Side-chain swaps in a nanobody designed against a PaaI family thioesterase

The target was a PaaI family thioesterase from Gammaproteobacteria: MNDSENPKLEAVRQLPLHRHLGVTDLTAGEGRSELWLTVGEASTNPAGVLHGGVLYMLCDVASYTALLSVLDHAREAATHDIHVSVMAPATPGERVRFCGRVVQQGKRLVFTEAEARAGDRLLATARVTKTVFTPRGG

The starting binder was this nanobody (VHH): EVQLVESGGGQVETGGSLRLSCQASGSTSSILAMAWFRQRPGKEREFVATIVIVNDPTTYGSSVKGRFTISRDNAKSTVYLQMNSLKPEDTAVYYCYAWMFFSQSWGQGTQVTVSS

Folding the sequences together gives this model.
Amino acid sequence: MNDSENPKLEAVRQLPLHRHLGVTDLTAGEGRSELWLTVGEASTNPAGVLHGGVLYMLCDVASYTALLSVLDHAREAATHDIHVSVMAPATPGERVRFCGRVVQQGKRLVFTEAEARAGDRLLATARVTKTVFTPRGG
Amino acid sequence: EVQLVESGGGQVETGGSLRLSCQASGSTSSILAMAWFRQRPGKEREFVATIVIVNDPTTYGSSVKGRFTISRDNAKSTVYLQMNSLKPEDTAVYYCYAWMFFSQSWGQGTQVTVSS
Repeated sequence: MNDSENPKLEAVRQLPLHRHLGVTDLTAGEGRSELWLTVGEASTNPAGVLHGGVLYMLCDVASYTALLSVLDHAREAATHDIHVSVMAPATPGERVRFCGRVVQQGKRLVFTEAEARAGDRLLATARVTKTVFTPRGG
Repeated sequence: EVQLVESGGGQVETGGSLRLSCQASGSTSSILAMAWFRQRPGKEREFVATIVIVNDPTTYGSSVKGRFTISRDNAKSTVYLQMNSLKPEDTAVYYCYAWMFFSQSWGQGTQVTVSS
């Protein structure tokens, strides 16, 4: 996958929350994205498995970065809605791969999907709808 | 609101160097990233370089990588673009850009002309 030149991708990589959780290896190009998380203390729930909210959030990040890879650099996107089905747990030390893809790009709405896997084990799938807009100032 | 003022443009011979500056003012604490874009004659605006305010990581467009360097003054909201080994195809209006997610700002642009 050829990495996109959208400058906002580096800001996503450097976001304090993403760095705190241990998100690594974010790449995005051609309407697809990939990022990784090793399950650790900051990303586990009280039962000691990968926190469902982290799954929701990183599926959203995968969706957003996939979109950034094909979005005009002067346009922006925000999440309209997200639906996540969680199918299996992940435990500390496991490496989780999140993949996003743009499914259809309409005028104001973009439909995307994401999934999370530990090896071959499917942990979650997501559908994410983004609204696109031009930020104030052009 | 963030206002951006570029400076440092001008005319230089092929192989020469220029340093562009961009001074940000206003609500500068809201800036997430600053970047340079350029618009070459008859072309669409294109990405040149970016610096992210958190930890100052940088990225470059493929046409300028290895020749241009973006940097930031520590205590000032000023961003620089050092342009080395300039070529005629680098002739463009260079725009400073600031990104605040729900808002963004563009400078007025500064002309760079690289002569043969």

The site on the target comprised a helical patch running from Pro7 to Arg19, a loop and strand from His73 to Ala78, helical Tyr64, and the C-terminal stretch from Phe133 to Gly138. Numbering is sequential along each chain and follows no antibody scheme. All structures and binding outcomes here were computed, and none was measured.

In the starting model, the binder's Thr50, Val52 and Pro57 in CDR2 lay along the helical patch, while framework Phe37 and Phe47 met target His73. In CDR3, Trp99 rested on target Lys8 and Ala11 and hydrogen-bonded to Glu76, and residues 102 to 104 ran beside the target's tail. Each trial was built on the best design so far, the current lead, and judged against it. All swaps were in the binder.

Trial 1 combined Phe102Ile and Ser103Leu in CDR3 and was predicted to diminish binding. The new residues still met target Phe133 and Arg136, respectively, but the backbone hydrogen bond from position 102 to Arg136 disappeared, and binder Gln104 rearranged its contacts. Neither swap could be blamed separately.

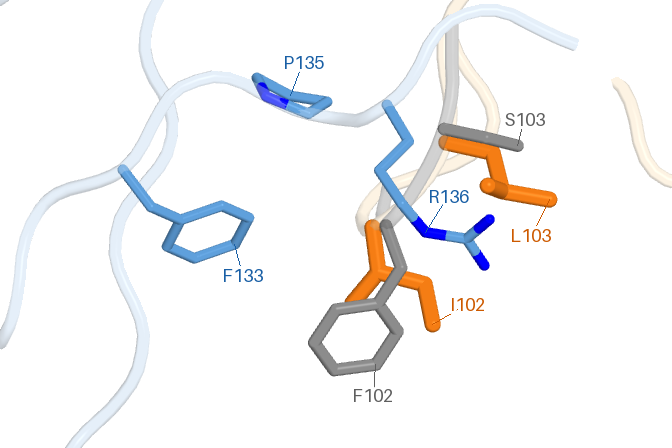
Phe102Ile and Ser103Leu near target Phe133, Pro135 and Arg136, with old side chains in gray, new ones in orange and target residues in blue. Throughout, dashed lines are the polar contacts of just the one model drawn; a bond that most other predictions lack is treated as absent in the text.

Trial 2 paired Asn55Trp in CDR2 with Phe101Ile in CDR3 and was predicted to destabilize the complex severely. Asn55 had only grazed target Arg19, while Phe101 had leaned on target Glu76. The variant could not be placed reliably on the target, so there were no new contacts to interpret.

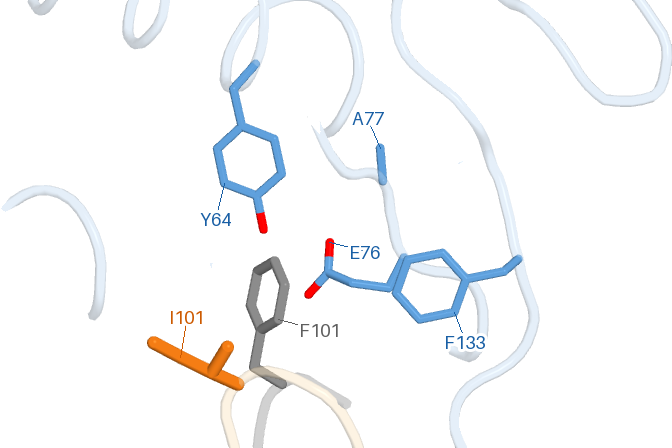
Phe101Ile, with the variant overlaid on the earlier design's pose, beside target Tyr64, Glu76, Ala77 and Phe133.

In trial 3, Phe102Asn and Ser103Asn were predicted to diminish binding sharply. The original residues had sat against target Phe133 and Arg136, and the variant gave no trustworthy binding geometry. Trading an aromatic contact for a small polar amide may have contributed.

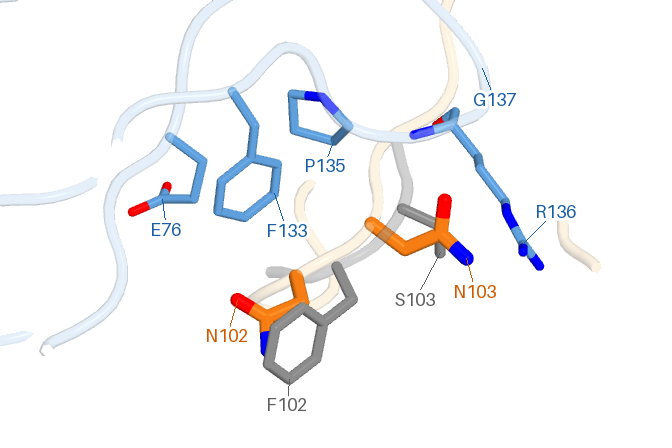
Phe102Asn and Ser103Asn with target Glu76, Phe133, Pro135, Arg136 and Gly137.

Trial 4, Pro57His in CDR2, was predicted to stabilize the complex and became the current lead. Histidine kept proline's contacts with target Glu10 and Gln14 and added a hydrogen bond to Glu10, which proline cannot donate. Binder Asn55 also gained a hydrogen bond to target Gln14, and binder Ala35 and Val54 reached target Pro7 and Pro16. This closer fit apparently outweighed contacts lost at target Glu5, His73 and Ala74.

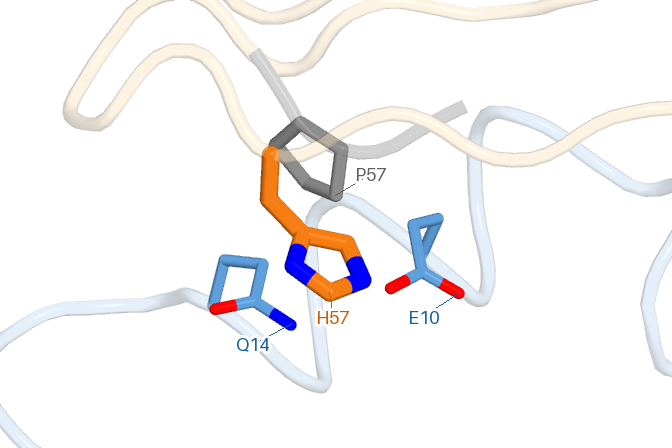
Pro57His beside target Glu10 and Gln14.

Thr28Val in CDR1, trial 5, left predicted binding essentially unchanged. Neither residue made lasting contact with the target, and the swap was not kept.

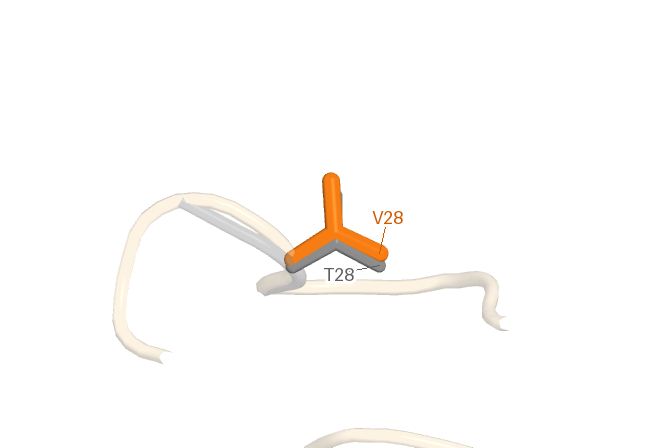
Thr28Val, with no target residue near enough to draw.

Trial 6 introduced Ala33Glu in CDR1 and was predicted to destabilize the complex greatly. Alanine had lightly brushed target Pro7 and Ala11. Glutamate also approached Lys8 and Glu10 without engaging them firmly, while binder Ala35 left target Pro7 and binder Trp99 lost its hold on target Glu76. A long, charged side chain probably suited this small nonpolar spot poorly.

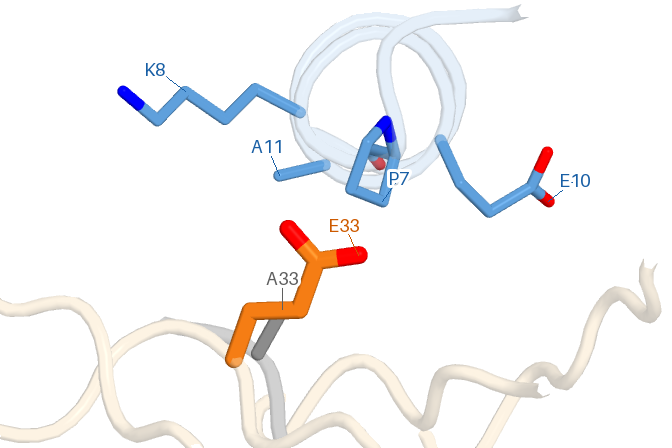
Ala33Glu among target Pro7, Lys8, Glu10 and Ala11.

Ser103Val, tested alone in trial 7, was predicted to diminish binding. Valine lay against target Arg136 just as serine had, so the contacts did not explain the decline.

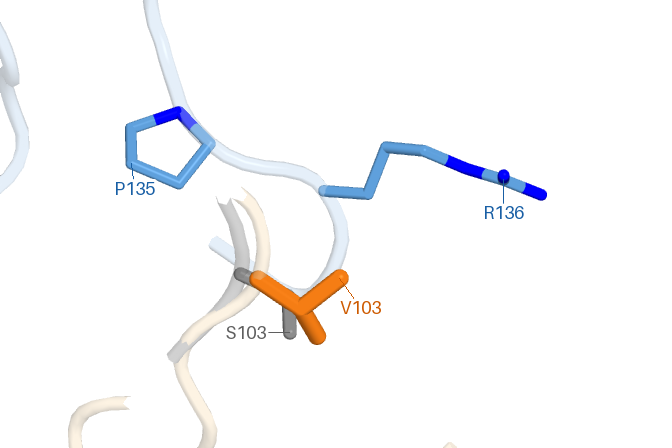
Ser103Val next to target Pro135 and Arg136.

Trial 8, Asn55Asp, was predicted to destabilize the complex. Aspartate formed a salt bridge with target Arg19 but gave up the hydrogen bond to Gln14. Elsewhere, the contacts shed in trial 4 returned, while others with target Pro7, Pro16 and Gly138 were lost. The new charge pair seemingly did not make up for the fit that asparagine supported.

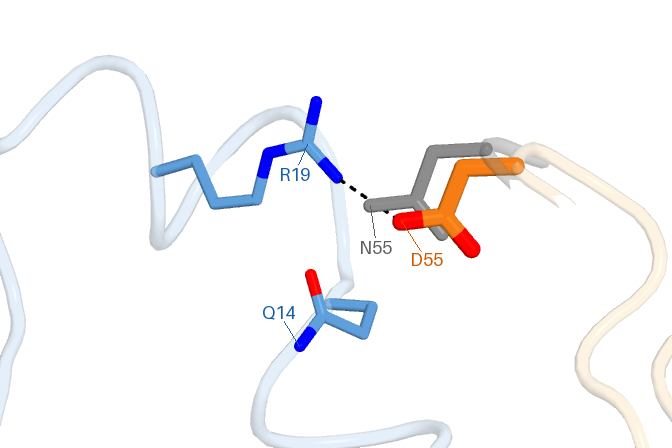
Asn55Asp with target Gln14 and Arg19.

In trial 9, Ala33Val was predicted to boost binding, and it joined His57 in the current lead. Valine settled against target Pro7, which alanine had hardly reached, and no other contacts changed. Together with the glutamate result, this suggested room for a little more bulk if it was nonpolar.

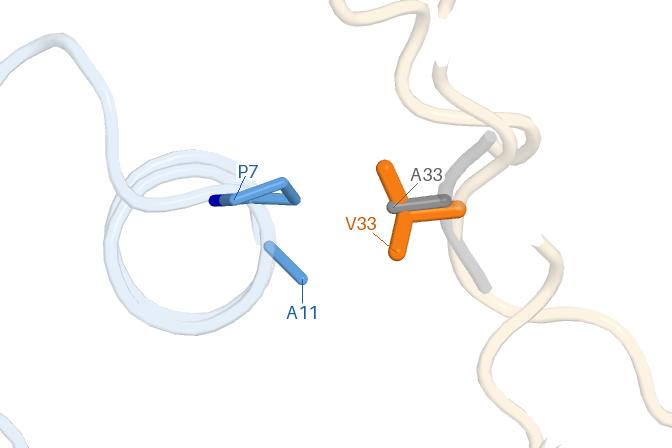
Ala33Val facing target Pro7 and Ala11.

Asn55Tyr, in trial 10, was predicted to diminish binding steeply. The ring lay against target Pro16 and Arg19, but the hydrogen bond to Gln14 was gone and binder Ala35 slipped off target Pro7. Aspartate had incurred both losses too, which pointed to a specific role for the asparagine amide.

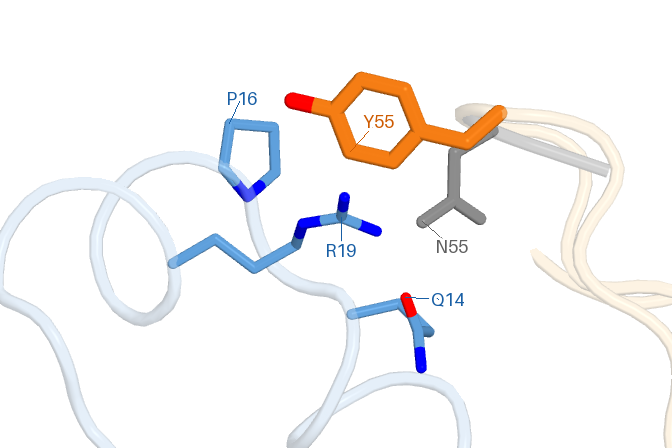
Asn55Tyr near target Gln14, Pro16 and Arg19.

Trial 11 brought in Ser103Glu and Gln104Glu, which were predicted to destabilize the complex strongly. Ser103 had contacted target Arg136, and Gln104 had hydrogen-bonded to the backbone of Arg136 and Gly138. Both glutamates made only glancing contacts, and binder Trp99 lost its hydrogen bond to target Glu76. Repulsion from that acidic residue was a plausible cause.

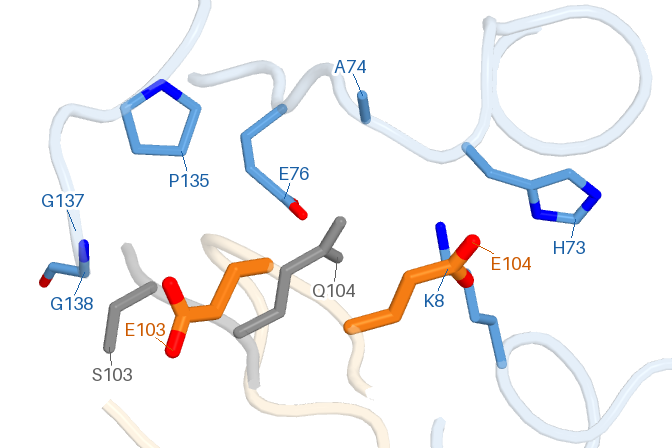
Gln104Glu and Ser103Glu with target Lys8, His73, Ala74, Glu76, Pro135, Gly137 and Gly138.

Together, His57Tyr and Ser103Arg in trial 12 were predicted to diminish binding. Tyrosine stayed against target Glu10 and Gln14 but lacked histidine's hydrogen bond, and arginine put a positive charge beside target Arg136, where serine had been neutral. Either change could have been responsible.

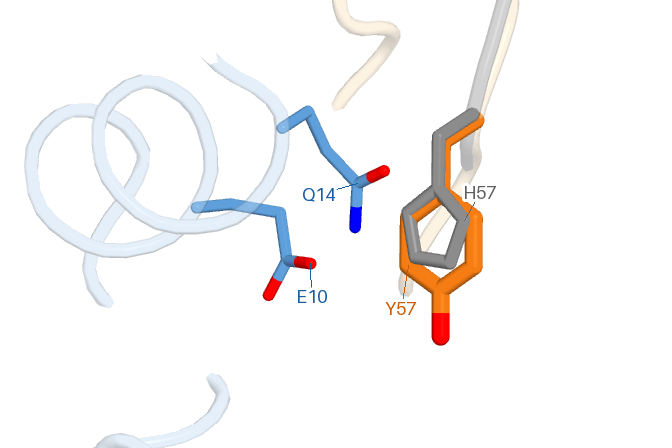
His57Tyr beside target Glu10 and Gln14.

Trial 13, Phe101Glu, was predicted to destabilize the complex by a wide margin. Phenylalanine had rested on target Glu76, whereas glutamate scarcely reached it, probably because the two carboxylates repelled each other. Binder residues 102 to 104 also lost their contacts with target Arg136, including the backbone hydrogen bonds.

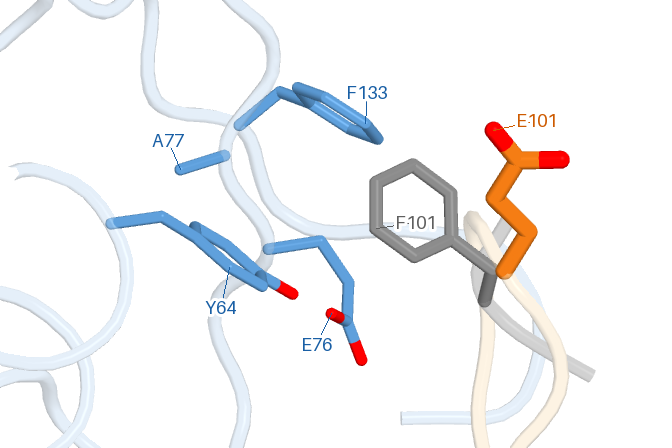
Phe101Glu with target Tyr64, Glu76, Ala77 and Phe133.

Trial 14 combined Phe101Gly with Gln104Asn and was predicted to boost binding, so both entered the current lead. Glycine kept little of phenylalanine's contact with target Glu76. Where Gln104 had held the tail, the shorter Asn104 hydrogen-bonded to target Glu76 and the backbone of His73 and Ala74. Binder Phe102 and Ser103 let go of target Arg136, but binder Val33, Phe37 and Thr59 gained contacts with target Ala11, His73 and Ser4, respectively. Glycine's flexibility may have helped CDR3 resettle, although neither swap was tested alone.

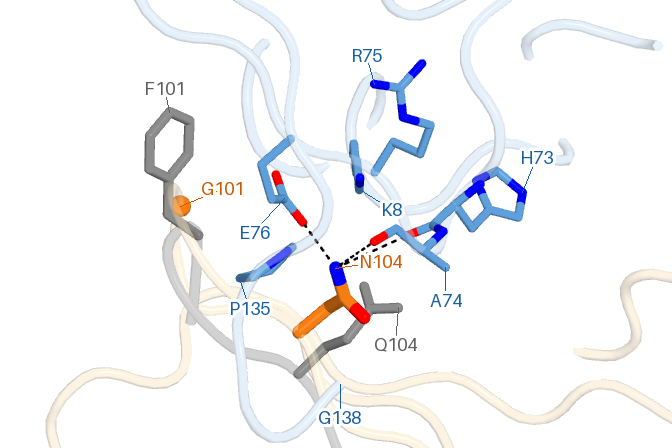
Gln104Asn and Phe101Gly with target Lys8, His73, Ala74, Arg75, Glu76, Pro135 and Gly138.

Tyr97His in CDR3, trial 15, was predicted to diminish binding drastically. Tyrosine had pressed against target His73 and hydrogen-bonded to its backbone. The variant had no dependable modelled position, perhaps because the shorter histidine could not do both jobs.

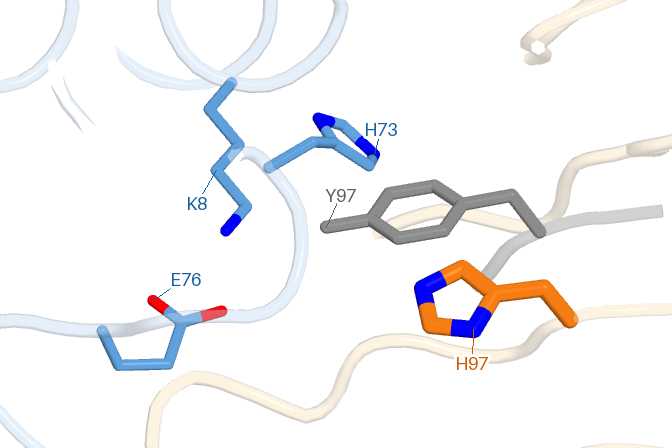
Tyr97His near target Lys8, His73 and Glu76.

In trial 16, Val52Ser in CDR2 was predicted to destabilize the complex heavily. Valine had spanned target Glu10, Ala11 and Gln14, whereas serine retained only Gln14, and binder Thr59 also lost touch with target Glu10. The small polar side chain likely left this face of the helix poorly covered.

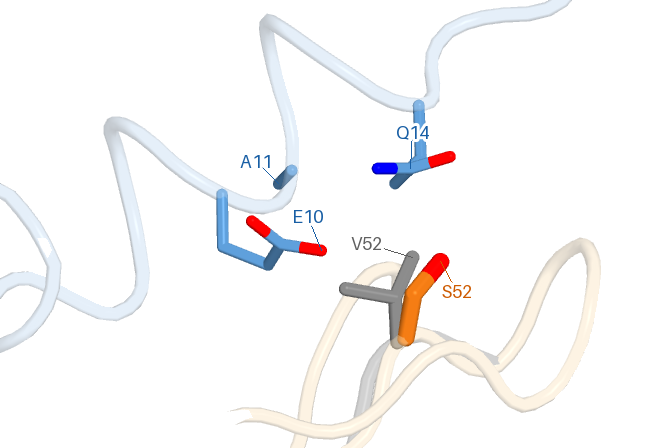
Val52Ser facing target Glu10, Ala11 and Gln14.

Trial 17, Ser30Arg in CDR1, made no appreciable difference to predicted binding. Neither side chain engaged the target consistently, and the current lead stood.

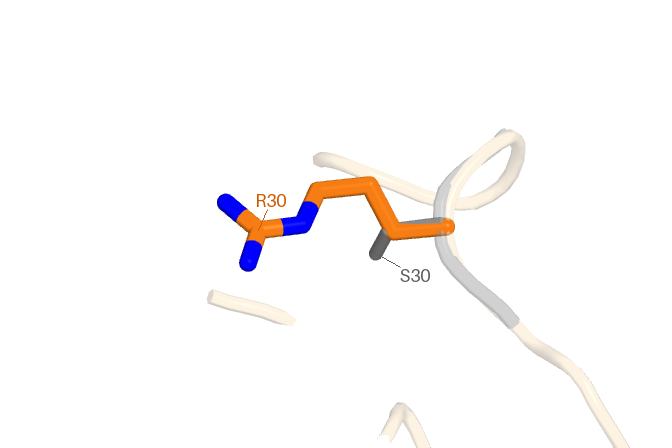
Ser30Arg, with no target residue within drawing range.

The best design overall came from trial 14 and carried Ala33Val, Pro57His, Phe101Gly and Gln104Asn. It was predicted to bind far better than the starting nanobody, with a confidently modelled interface.

Its sequence was: EVQLVESGGGQVETGGSLRLSCQASGSTSSILVMAWFRQRPGKEREFVATIVIVNDHTTYGSSVKGRFTISRDNAKSTVYLQMNSLKPEDTAVYYCYAWMGFSNSWGQGTQVTVSS

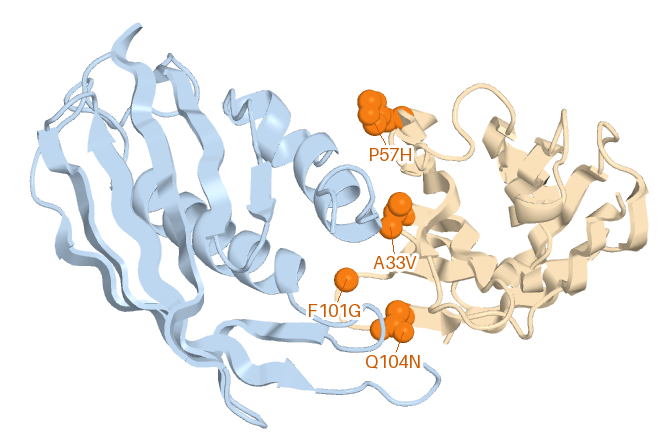
The whole final complex, with the target in pale blue, the binder in pale orange and side chains that differ from the start as orange spheres.

On the target's helical patch, the predictions favored compact nonpolar side chains flanked by hydrogen-bonding ones. Binder Val33 covered target Pro7 and Ala11, and binder Val52 covered Glu10, Ala11 and Gln14, while binder His57 and Asn55 hydrogen-bonded to target Glu10 and Gln14. From target His73 to Glu76, the favored design used large aromatics that can also hydrogen-bond, Tyr97 and the never-varied Trp99, along with Asn104 paired with Gly101. Binder Phe102 and Ser103 were best left alone, though only position 103 was tested singly, and the swaps at 28 and 30 were neutral.

The predictions argued against glutamate at binder positions 33 and 101 or at 103 and 104 together, against serine at 52 or histidine at 97, and against trading the hydrogen bond of Asn55 for a salt bridge or a larger ring.